# Reading a Protease Surface Through Minibinder Mutations

A lone cysteine sits among leucines at this site on a bacterial hydrogenase maturation protease, on a helix that also carries a glutamine and a glutamate. Our 90-residue minibinder meets the surface with its second and third helices.

The target: MSSPTALSKPVLVVCIGNALIADDGVGVAIFERLSALALPAHVEVKRVGVAGLALLDEMNGEDTLIVVDAVRLGAAPGTIHVLEWDELPEREGRPVSVHGIGVQQVVELGRCLYPERTPRHVVLVGVEGTCFNRLGEGLSAEVEEAVEGAKNAVLDCARRSAG

The starting binder: MEEDNEDYTEEEAEELLKSLEKSLEKAKKRVKEMKKAIKNSDNEELKEILKLMKKFIDMAEKTDNLNVMKKIIKILEILVEEFEKVEEAQ

The predicted pose of the binder on its target:
Amino acid sequence: MSSPTALSKPVLVVCIGNALIADDGVGVAIFERLSALALPAHVEVKRVGVAGLALLDEMNGEDTLIVVDAVRLGAAPGTIHVLEWDELPEREGRPVSVHGIGVQQVVELGRCLYPERTPRHVVLVGVEGTCFNRLGEGLSAEVEEAVEGAKNAVLDCARRSAG
Amino acid sequence: MEEDNEDYTEEEAEELLKSLEKSLEKAKKRVKEMKKAIKNSDNEELKEILKLMKKFIDMAEKTDNLNVMKKIIKILEILVEEFEKVEEAQ
């Protein structure tokens, strides 16, 4: 890299989910849309597997982590949420983000072991899903229709984080 | 196990350590079972879960910090759950 990210604060976007399990696959669909774009130099987009638990080695000093996942907030299916991770509500001991418990543990572990590599600002871009347990099915119609809007929300968050 | 364990009395730290060591041994046993389950599978996600299990077990064995070990044990529990989900999905 001949030009460091000194012009803009680095942003890491991680898309999480399992394409084989209905609306749990929305993060993969959003990843595919983002990967087809010429992204700004300060933005990296990765698909992180294993429910986000592979994230520890992917964080590399970025200022902002944008987590892209399905959510269960009780809104209409396909609703796009942009939320501060550290302000997410608790819902009967269940995470708002479908993969949120694992991501939280890895981020906290990174803060303990690798504070200079671990982003301090974490944002959730979540898509409200209807089904998270039907094997072999694609996205519901409402969630599929939301993919483009969710992609745009990620780009807006990344632009705002550039300072 | 003294570094960054100021959150615990001596008795609490001893009990927590014993509990975490039992959980770590359970995770090691689970890795053996996972190895058997994946030898007939082409699923790369199952292989990645096993790789992460081994990595986090190694990290747990090397830390003196009970809070770090506790976080790693929780990650190991989630990895087992994810393995079962992916195994059922294939």
């Amino acid at each position: 890299m001949s030009s460091p990210t000194a012009l803009s604060k680095p942003v890491l976007v991680v898309c999480i989910g399992n394409a084989l399990i209905a609306d749990d696959g929305v993060g993969v669909a959003i990843f595919e849309r983002l990967s087809a774009l010429a992204l700004p130099a300060h933005v990296e987009v990765k698909r992180v597997g294993v429910a986000g638990l592979a994230l520890l080695d992917e964080m590399n000093g970025e200022d902002t982590l944008i987590v892209v996942d399905a959510v269960r907030l009780g809104a209409a299916p396909g609703t796009i949420h942009v939320l501060e991770w550290d302000e997410l509500p608790e819902r009967e001991g269940r995470p708002v983000s479908v993969h949120g418990i694992g991501v939280q543990q890895v981020v906290e572990l990174g803060r303990c072991l690798y504070p200079e590599r671990t982003p301090r600002h974490v944002v959730l871009v979540g898509v409200e899903g209807t089904c998270f347990n039907r094997l072999g099915e694609g996205l519901s119609a409402e969630v599929e229709e939301a993919v483009e809007g969710a992609k745009n929300a990620v780009l807006d968050c990344a632009r705002r984080s550039a300072g | 196990m003294e570094e960054d364990n100021e959150d615990y009395t001596e008795e609490e730290a001893e009990e927590l350590l014993k509990s975490l060591e039992k959980s770590l041994e359970k995770a090691k046993k689970r890795v053996k079972e996972m190895k058997k389950a994946i030898k007939n599978s082409d699923n790369e996600e199952l292989k990645e879960i096993l790789k992460l299990m081994k990595k986090f077990i190694d990290m747990a064995e090397k830390t003196d910090n009970l809070n770090v070990m506790k976080k790693i044990i929780k990650i190991l529990e989630i990895l087992v759950e994810e393995f079962e989900k992916v195994e059922e999905a294939q």

Every structure and binding effect here comes from computation, not measurement. Mutations are always in the binder, and each mutant is compared with the parent, the best design so far.

## 1. Phe56Tyr and Ala89Ile

This variant is predicted to bind more tightly than the starting binder, and becomes the parent. Tyr56, on helix 2, keeps phenylalanine's contacts with target Leu56 and Leu109 and adds a hydrogen bond to the backbone of target Leu53. On helix 3, Ala89 only grazes target Leu135, while the longer isoleucine rests against it and Ile21. Either change could be responsible.

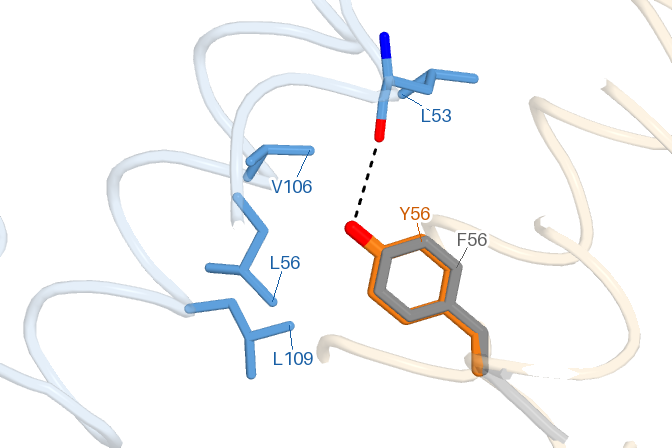
Phe56Tyr beside target Leu53, Leu56, Val106 and Leu109, with the old side chain gray, the new one orange and the target's residues blue. Here and below, any dashes link polar atoms that lie close in one sampled model; the text follows the consensus of the predictions, so the two can differ.

## 2. Tyr56Met and Met59Ala

Per the model, binding falls steeply, and no reliable pose emerges. Both original residues lean on target Leu56. Methionine lacks tyrosine's ring and hydroxyl, and alanine has little reach, so the pair probably hollows out helix 2's contact surface.

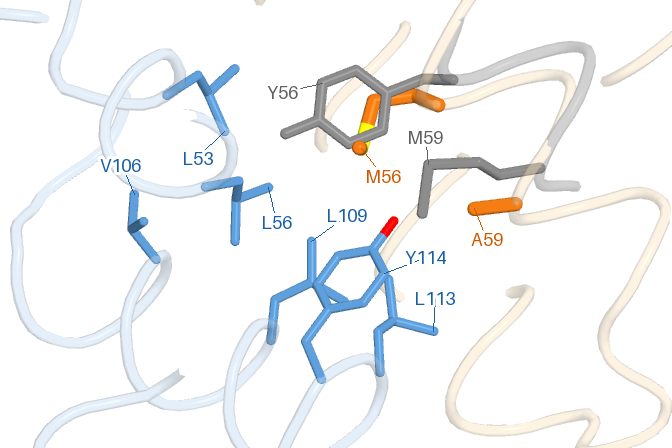
Tyr56Met and Met59Ala near target Leu53, Leu56 and Leu109.

## 3. Glu45Met and Glu82Met

I'd call this pair a predicted loser. Met82 adds target Val50 to glutamate's contact with Ala51, but Met45 gives up a faint touch on Asn18 and Val50. Binder Ile49 also leaves Val50, and Ile89 leaves Leu135, which may outweigh the gain.

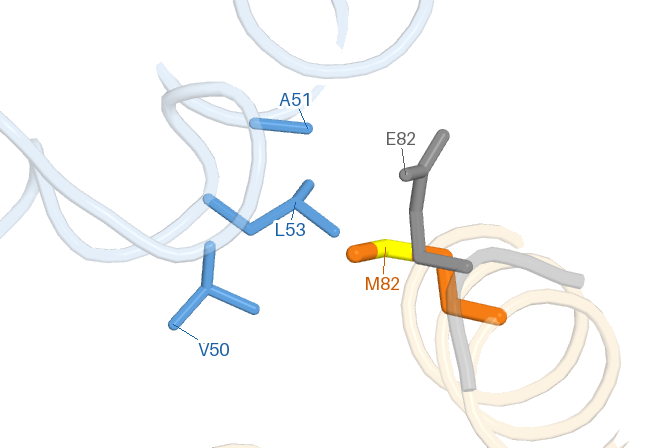
Glu82Met near target Val50, Ala51 and Leu53.

## 4. Tyr56Phe and Ile75Arg

This mutant is expected to bind far less tightly, with no trustworthy pose. In the parent, Ile75 nestles against target Gln105, Val106 and Leu109. Reverting Tyr56 removes its hydrogen bond, but the starting binder docks with phenylalanine, so I suspect the charged arginine in a largely greasy spot.

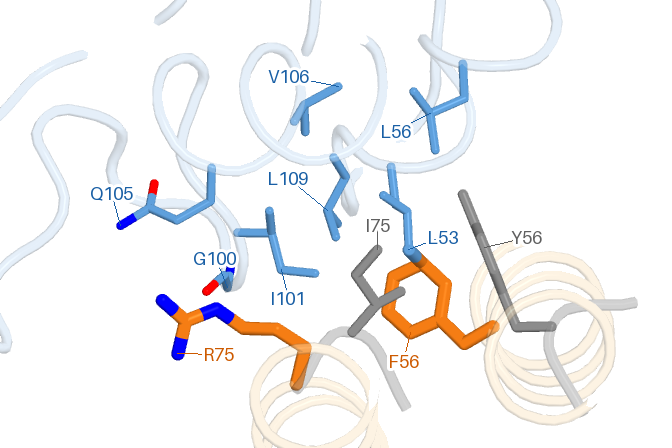
Ile75Arg and Tyr56Phe near target Leu53, Gln105, Val106 and Leu109.

## 5. Glu45Leu, Lys74Arg and Ile75Phe

Modelled binding drops sharply, and the binder cannot be placed with confidence. Glu45 hardly meets the target, and arginine resembles Lys74, which lies along target Gln105. A rigid ring crowding Ile75's space is a plausible, though unproven, cause.

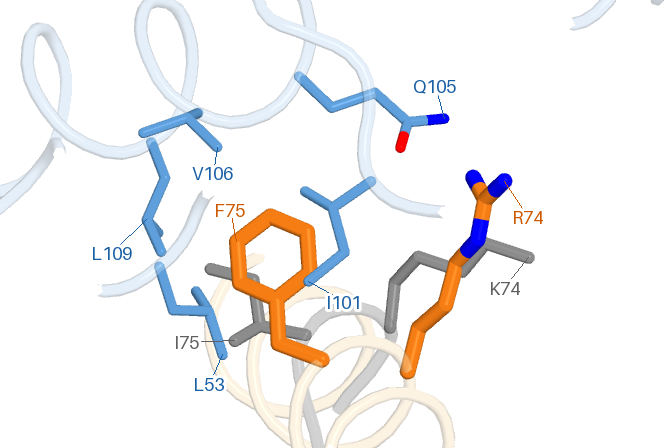
Ile75Phe and Lys74Arg near target Gln105, Val106 and Leu109.

## 6. Lys71His

I'd call Lys71His a predicted winner, and it joins the parent. Histidine gives up lysine's salt bridge to target Glu108 and its contact with Cys112, stays against Glu108 and Leu109, and hydrogen-bonds to Gln105. Binder Val68 gains Leu109 and Cys112, while Tyr56 loses target Leu56. The salt bridge appears dispensable, and a compact ring may simply sit better on this helix.

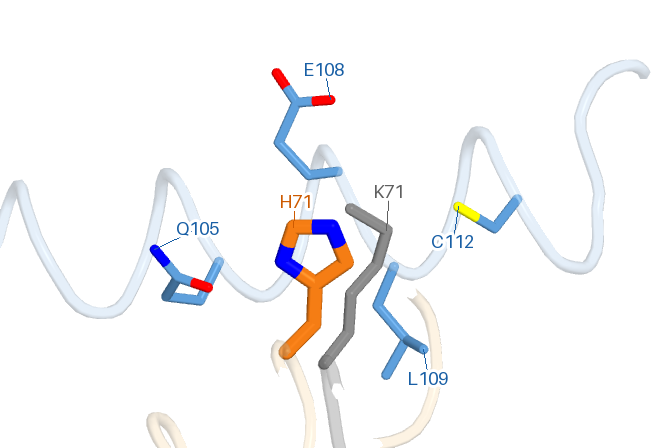
Lys71His beside target Gln105, Glu108, Leu109 and Cys112.

## 7. Val68Ala, His71Tyr and Ile78Leu

This variant is predicted to bind more tightly, so all three mutations carry forward. Ala68 keeps target Leu113 but lets go of Leu109 and Cys112. Tyr71 stays on Glu108 and Leu109 without the bond to Gln105, and Leu78 inherits isoleucine's contacts with Leu53 and Ile101. Binder Met59 newly reaches target Tyr114. These contacts don't clearly explain the gain.

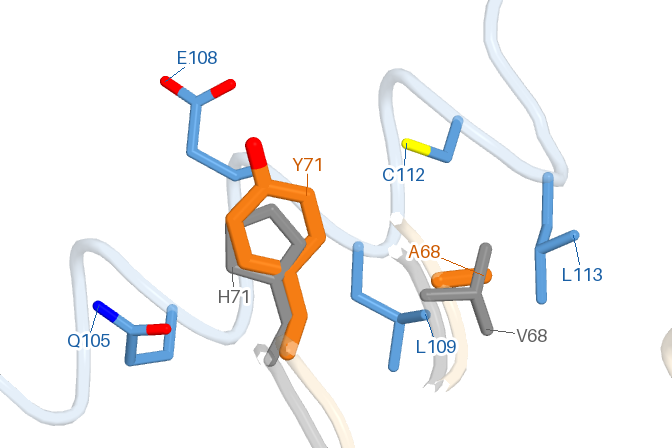
His71Tyr and Val68Ala near target Glu108, Leu109, Cys112 and Leu113.

## 8. Lys55Asn, Tyr56Val and Tyr71Val

Per the model, binding moves far downward. Asn55 drops the salt bridge to target Asp57. Val56 touches Leu53 but loses the hydrogen bond and Leu109, while Val71 keeps tyrosine's partners and adds Gln105. The binder shifts, and its Leu52 leaves target Ala54, perhaps because valines cannot fill the space of two rings.

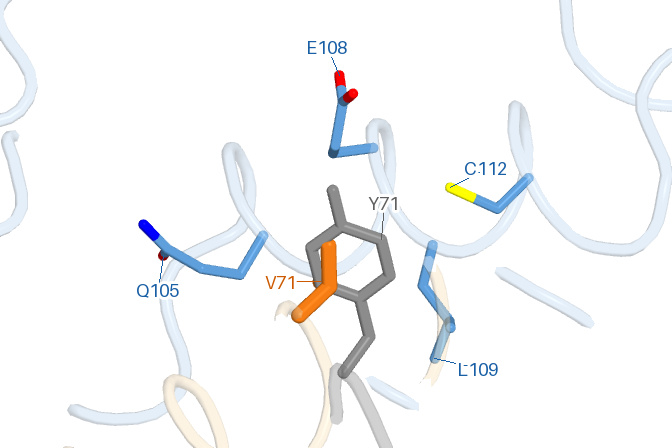
Tyr71Val beside target Gln105, Glu108, Leu109 and Cys112.

## 9. Glu48Tyr, Lys74Leu and Ile75Ser

I'd call this trio a heavy loser for predicted binding. Leu74 holds target Gln105 as lysine does, but Tyr48 trades Val50 for a brush with Ala54. Small, polar Ser75 loses Val106 and scarcely reaches Gln105, plausibly leaving a gap. The binder moves, pulling its Leu52 off Val50 and Ala54, and its Tyr56 off Leu109.

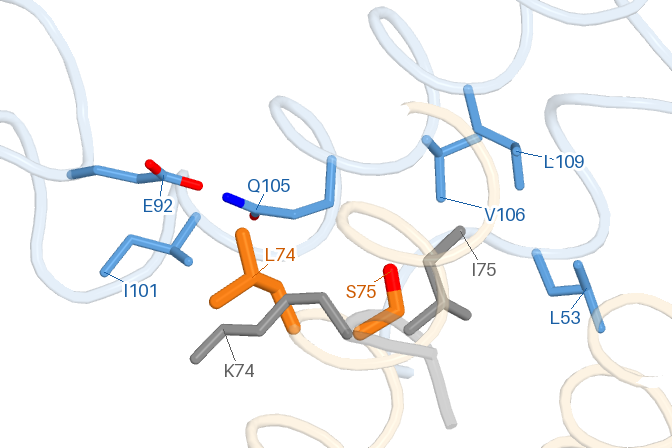
Ile75Ser and Lys74Leu near target Gln105, Val106 and Leu109.

## 10. Asp58Arg, Tyr71Phe and Ile89Met

This mutant is expected to bind about as tightly as the parent, which stays. Neither residue at 58 engages the target steadily. Phe71 keeps target Glu108 and Leu109 and adds Cys112, while Met89 keeps Leu135 and adds Ile21. Tyr71's hydroxyl therefore looks optional.

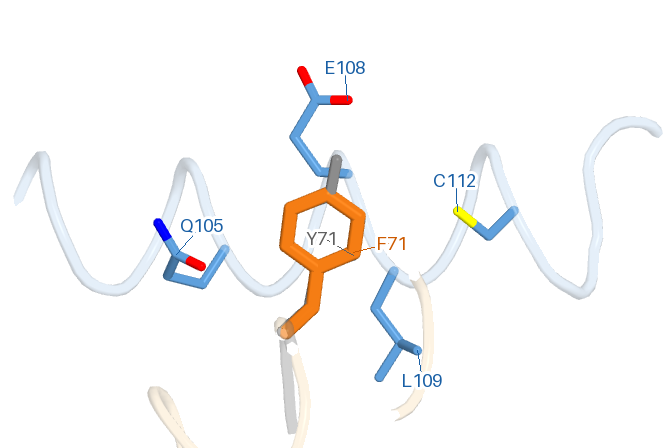
Tyr71Phe beside target Glu108, Leu109 and Cys112.

## 11. Glu48Thr, Leu79Arg and Ile89Leu

Computed binding plunges. Thr48 loses target Val50, and Leu89 loses Leu135. Arg79 extends leucine's contact with Leu53 to Ala51 and Ile101, but binder Leu78 slips off Leu53. Pressing a charge among these nonpolar side chains is probably costly.

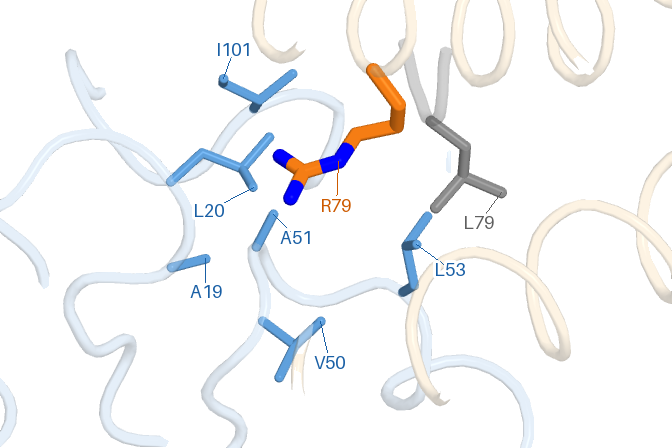
Leu79Arg near target Ala51, Leu53 and Ile101.

## 12. Tyr56Leu and Tyr71Arg

I'd call this pair a big predicted loser. Arg71 keeps tyrosine's contacts and adds a hydrogen bond to target Gln105 and a salt bridge to Glu108. Leu56, however, touches Leu53 without the backbone bond and loses Leu109, while binder Glu48 and Leu52 lift off Val50. Polar gains on helix 3 seemingly cannot offset a loosened helix 2.

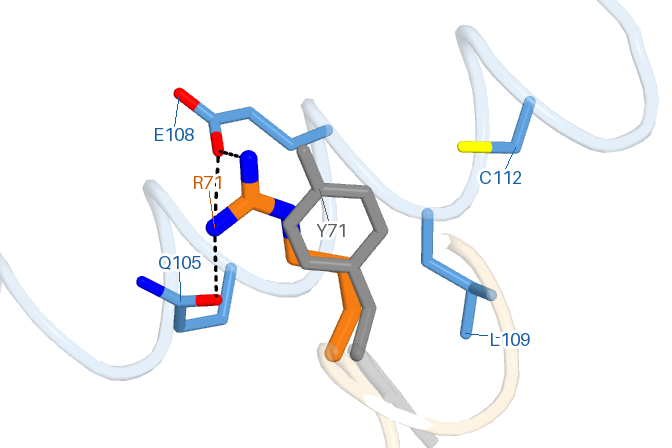
Tyr71Arg beside target Gln105, Glu108 and Leu109.

## 13. Glu48Trp and Lys55Asn

This variant is predicted to bind about as tightly as the parent, and is not kept. Tryptophan's broad ring covers target Gly49 and Ala54 as well as glutamate's partner Val50, while Asn55 forfeits the Asp57 salt bridge. Either both matter little or they cancel.

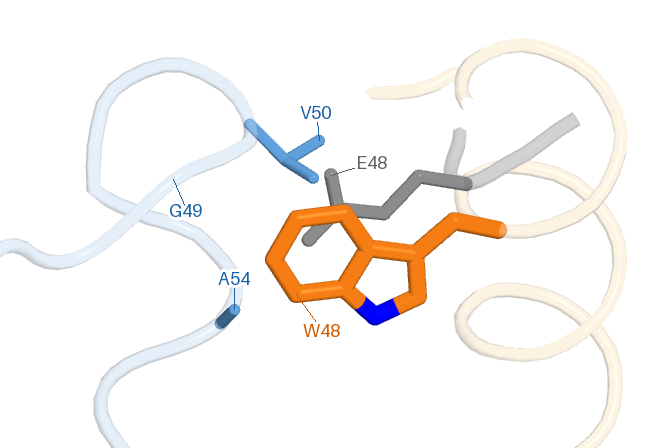
Glu48Trp near target Gly49, Val50 and Ala54.

## 14. Glu48Ser, Met59Phe and Leu79Glu

Per the model, binding heads steeply down. Ser48 loses target Val50, and Phe59 swaps target Leu56, Leu109 and Tyr114 for Leu113. Glu79 stays on Leu53, adds Ala51 and hydrogen-bonds to the backbone of Gly52 and Leu53. But the pose changes, and binder Tyr56 loses its own backbone bond and Leu109. The new bonds may not repay that disruption.

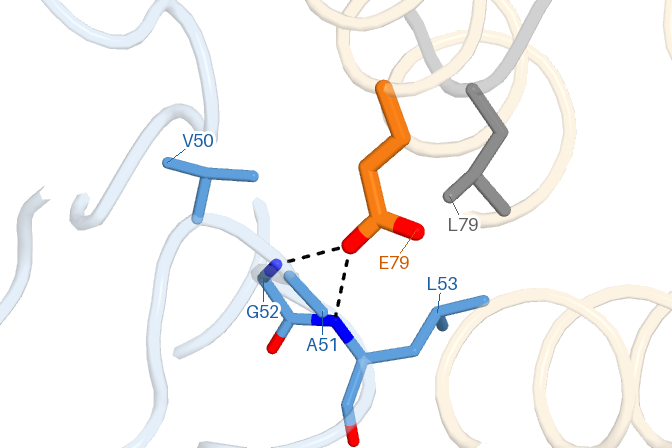
Leu79Glu near target Ala51, Gly52 and Leu53.

## 15. Tyr71Thr, Ile75His and Leu78Met

I'd call this set a severe loser in the model, which finds no dependable pose. The original residues line helix 3, covering target Glu108, Leu109, Gln105, Val106, Leu53 and Ile101. Histidine's polar ring may suit Val106 poorly, though the other mutations could contribute.

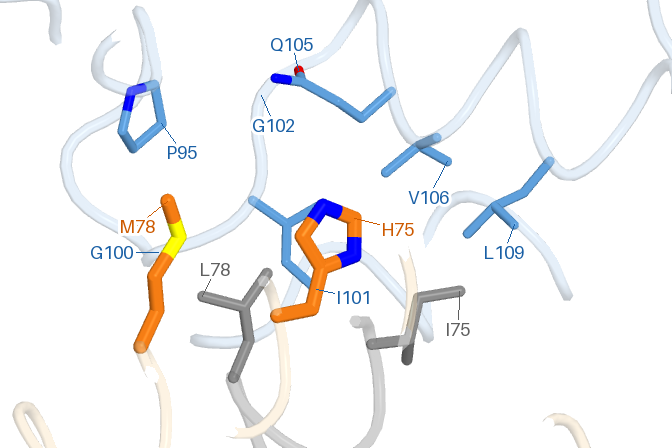
Ile75His and Leu78Met near target Ile101, Gln105 and Val106.

## 16. Glu82Leu

The Glu82Leu variant is expected to bind about as tightly as the parent, which stands. Glutamate only skims target Val50 and Ala51, while leucine settles on Val50. Extra nonpolar contact at this edge apparently buys little.

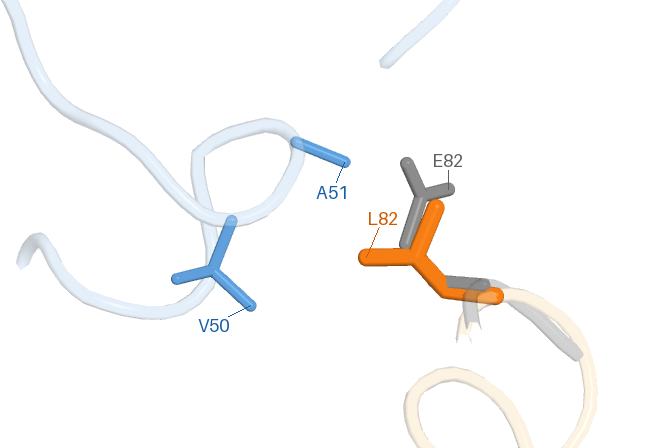
Glu82Leu near target Val50 and Ala51.

## What this target wants

The best design is mutant 7, carrying Phe56Tyr, Val68Ala, Lys71Tyr, Ile78Leu and Ala89Ile. It has a confidently modelled interface and is predicted to bind far better than the starting binder.

Its sequence: MEEDNEDYTEEEAEELLKSLEKSLEKAKKRVKEMKKAIKNSDNEELKEILKLMKKYIDMAEKTDNLNAMKYIIKILELLVEEFEKVEEIQ

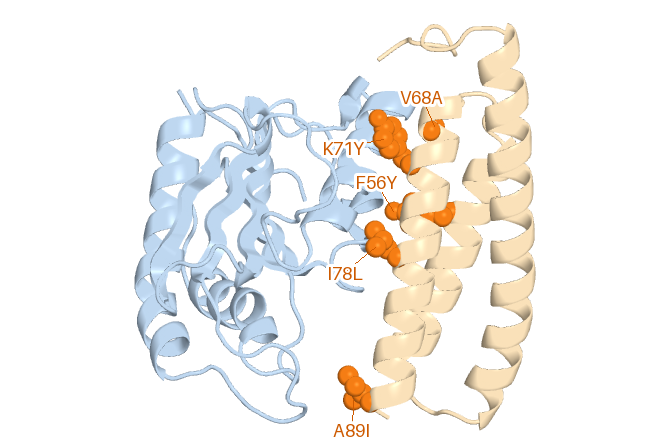
The final complex, with the target pale blue, the binder pale orange and side chains that differ from the start as orange spheres.

The predictions favor nonpolar cover for target Val50, Leu53, Val106 and Leu109. On binder helix 2, that means Ile49 and Leu52 against Val50, flexible Met59 among the leucines, and a tyrosine at 56 that reaches both Leu109 and the Leu53 backbone. On helix 3, they favor a ring at 71, isoleucines at 72 and 75, leucines at 78 and 79, and isoleucine or methionine at 89. Alanine suffices at 68, and 82 accepts glutamate or leucine.

They disfavor nonaromatic residues at 56, charge at 79, and polar or bulky replacements for Ile75, although each was tried only alongside other mutations. Extra salt bridges and hydrogen bonds look like poor bargains when the nonpolar contacts around them come loose.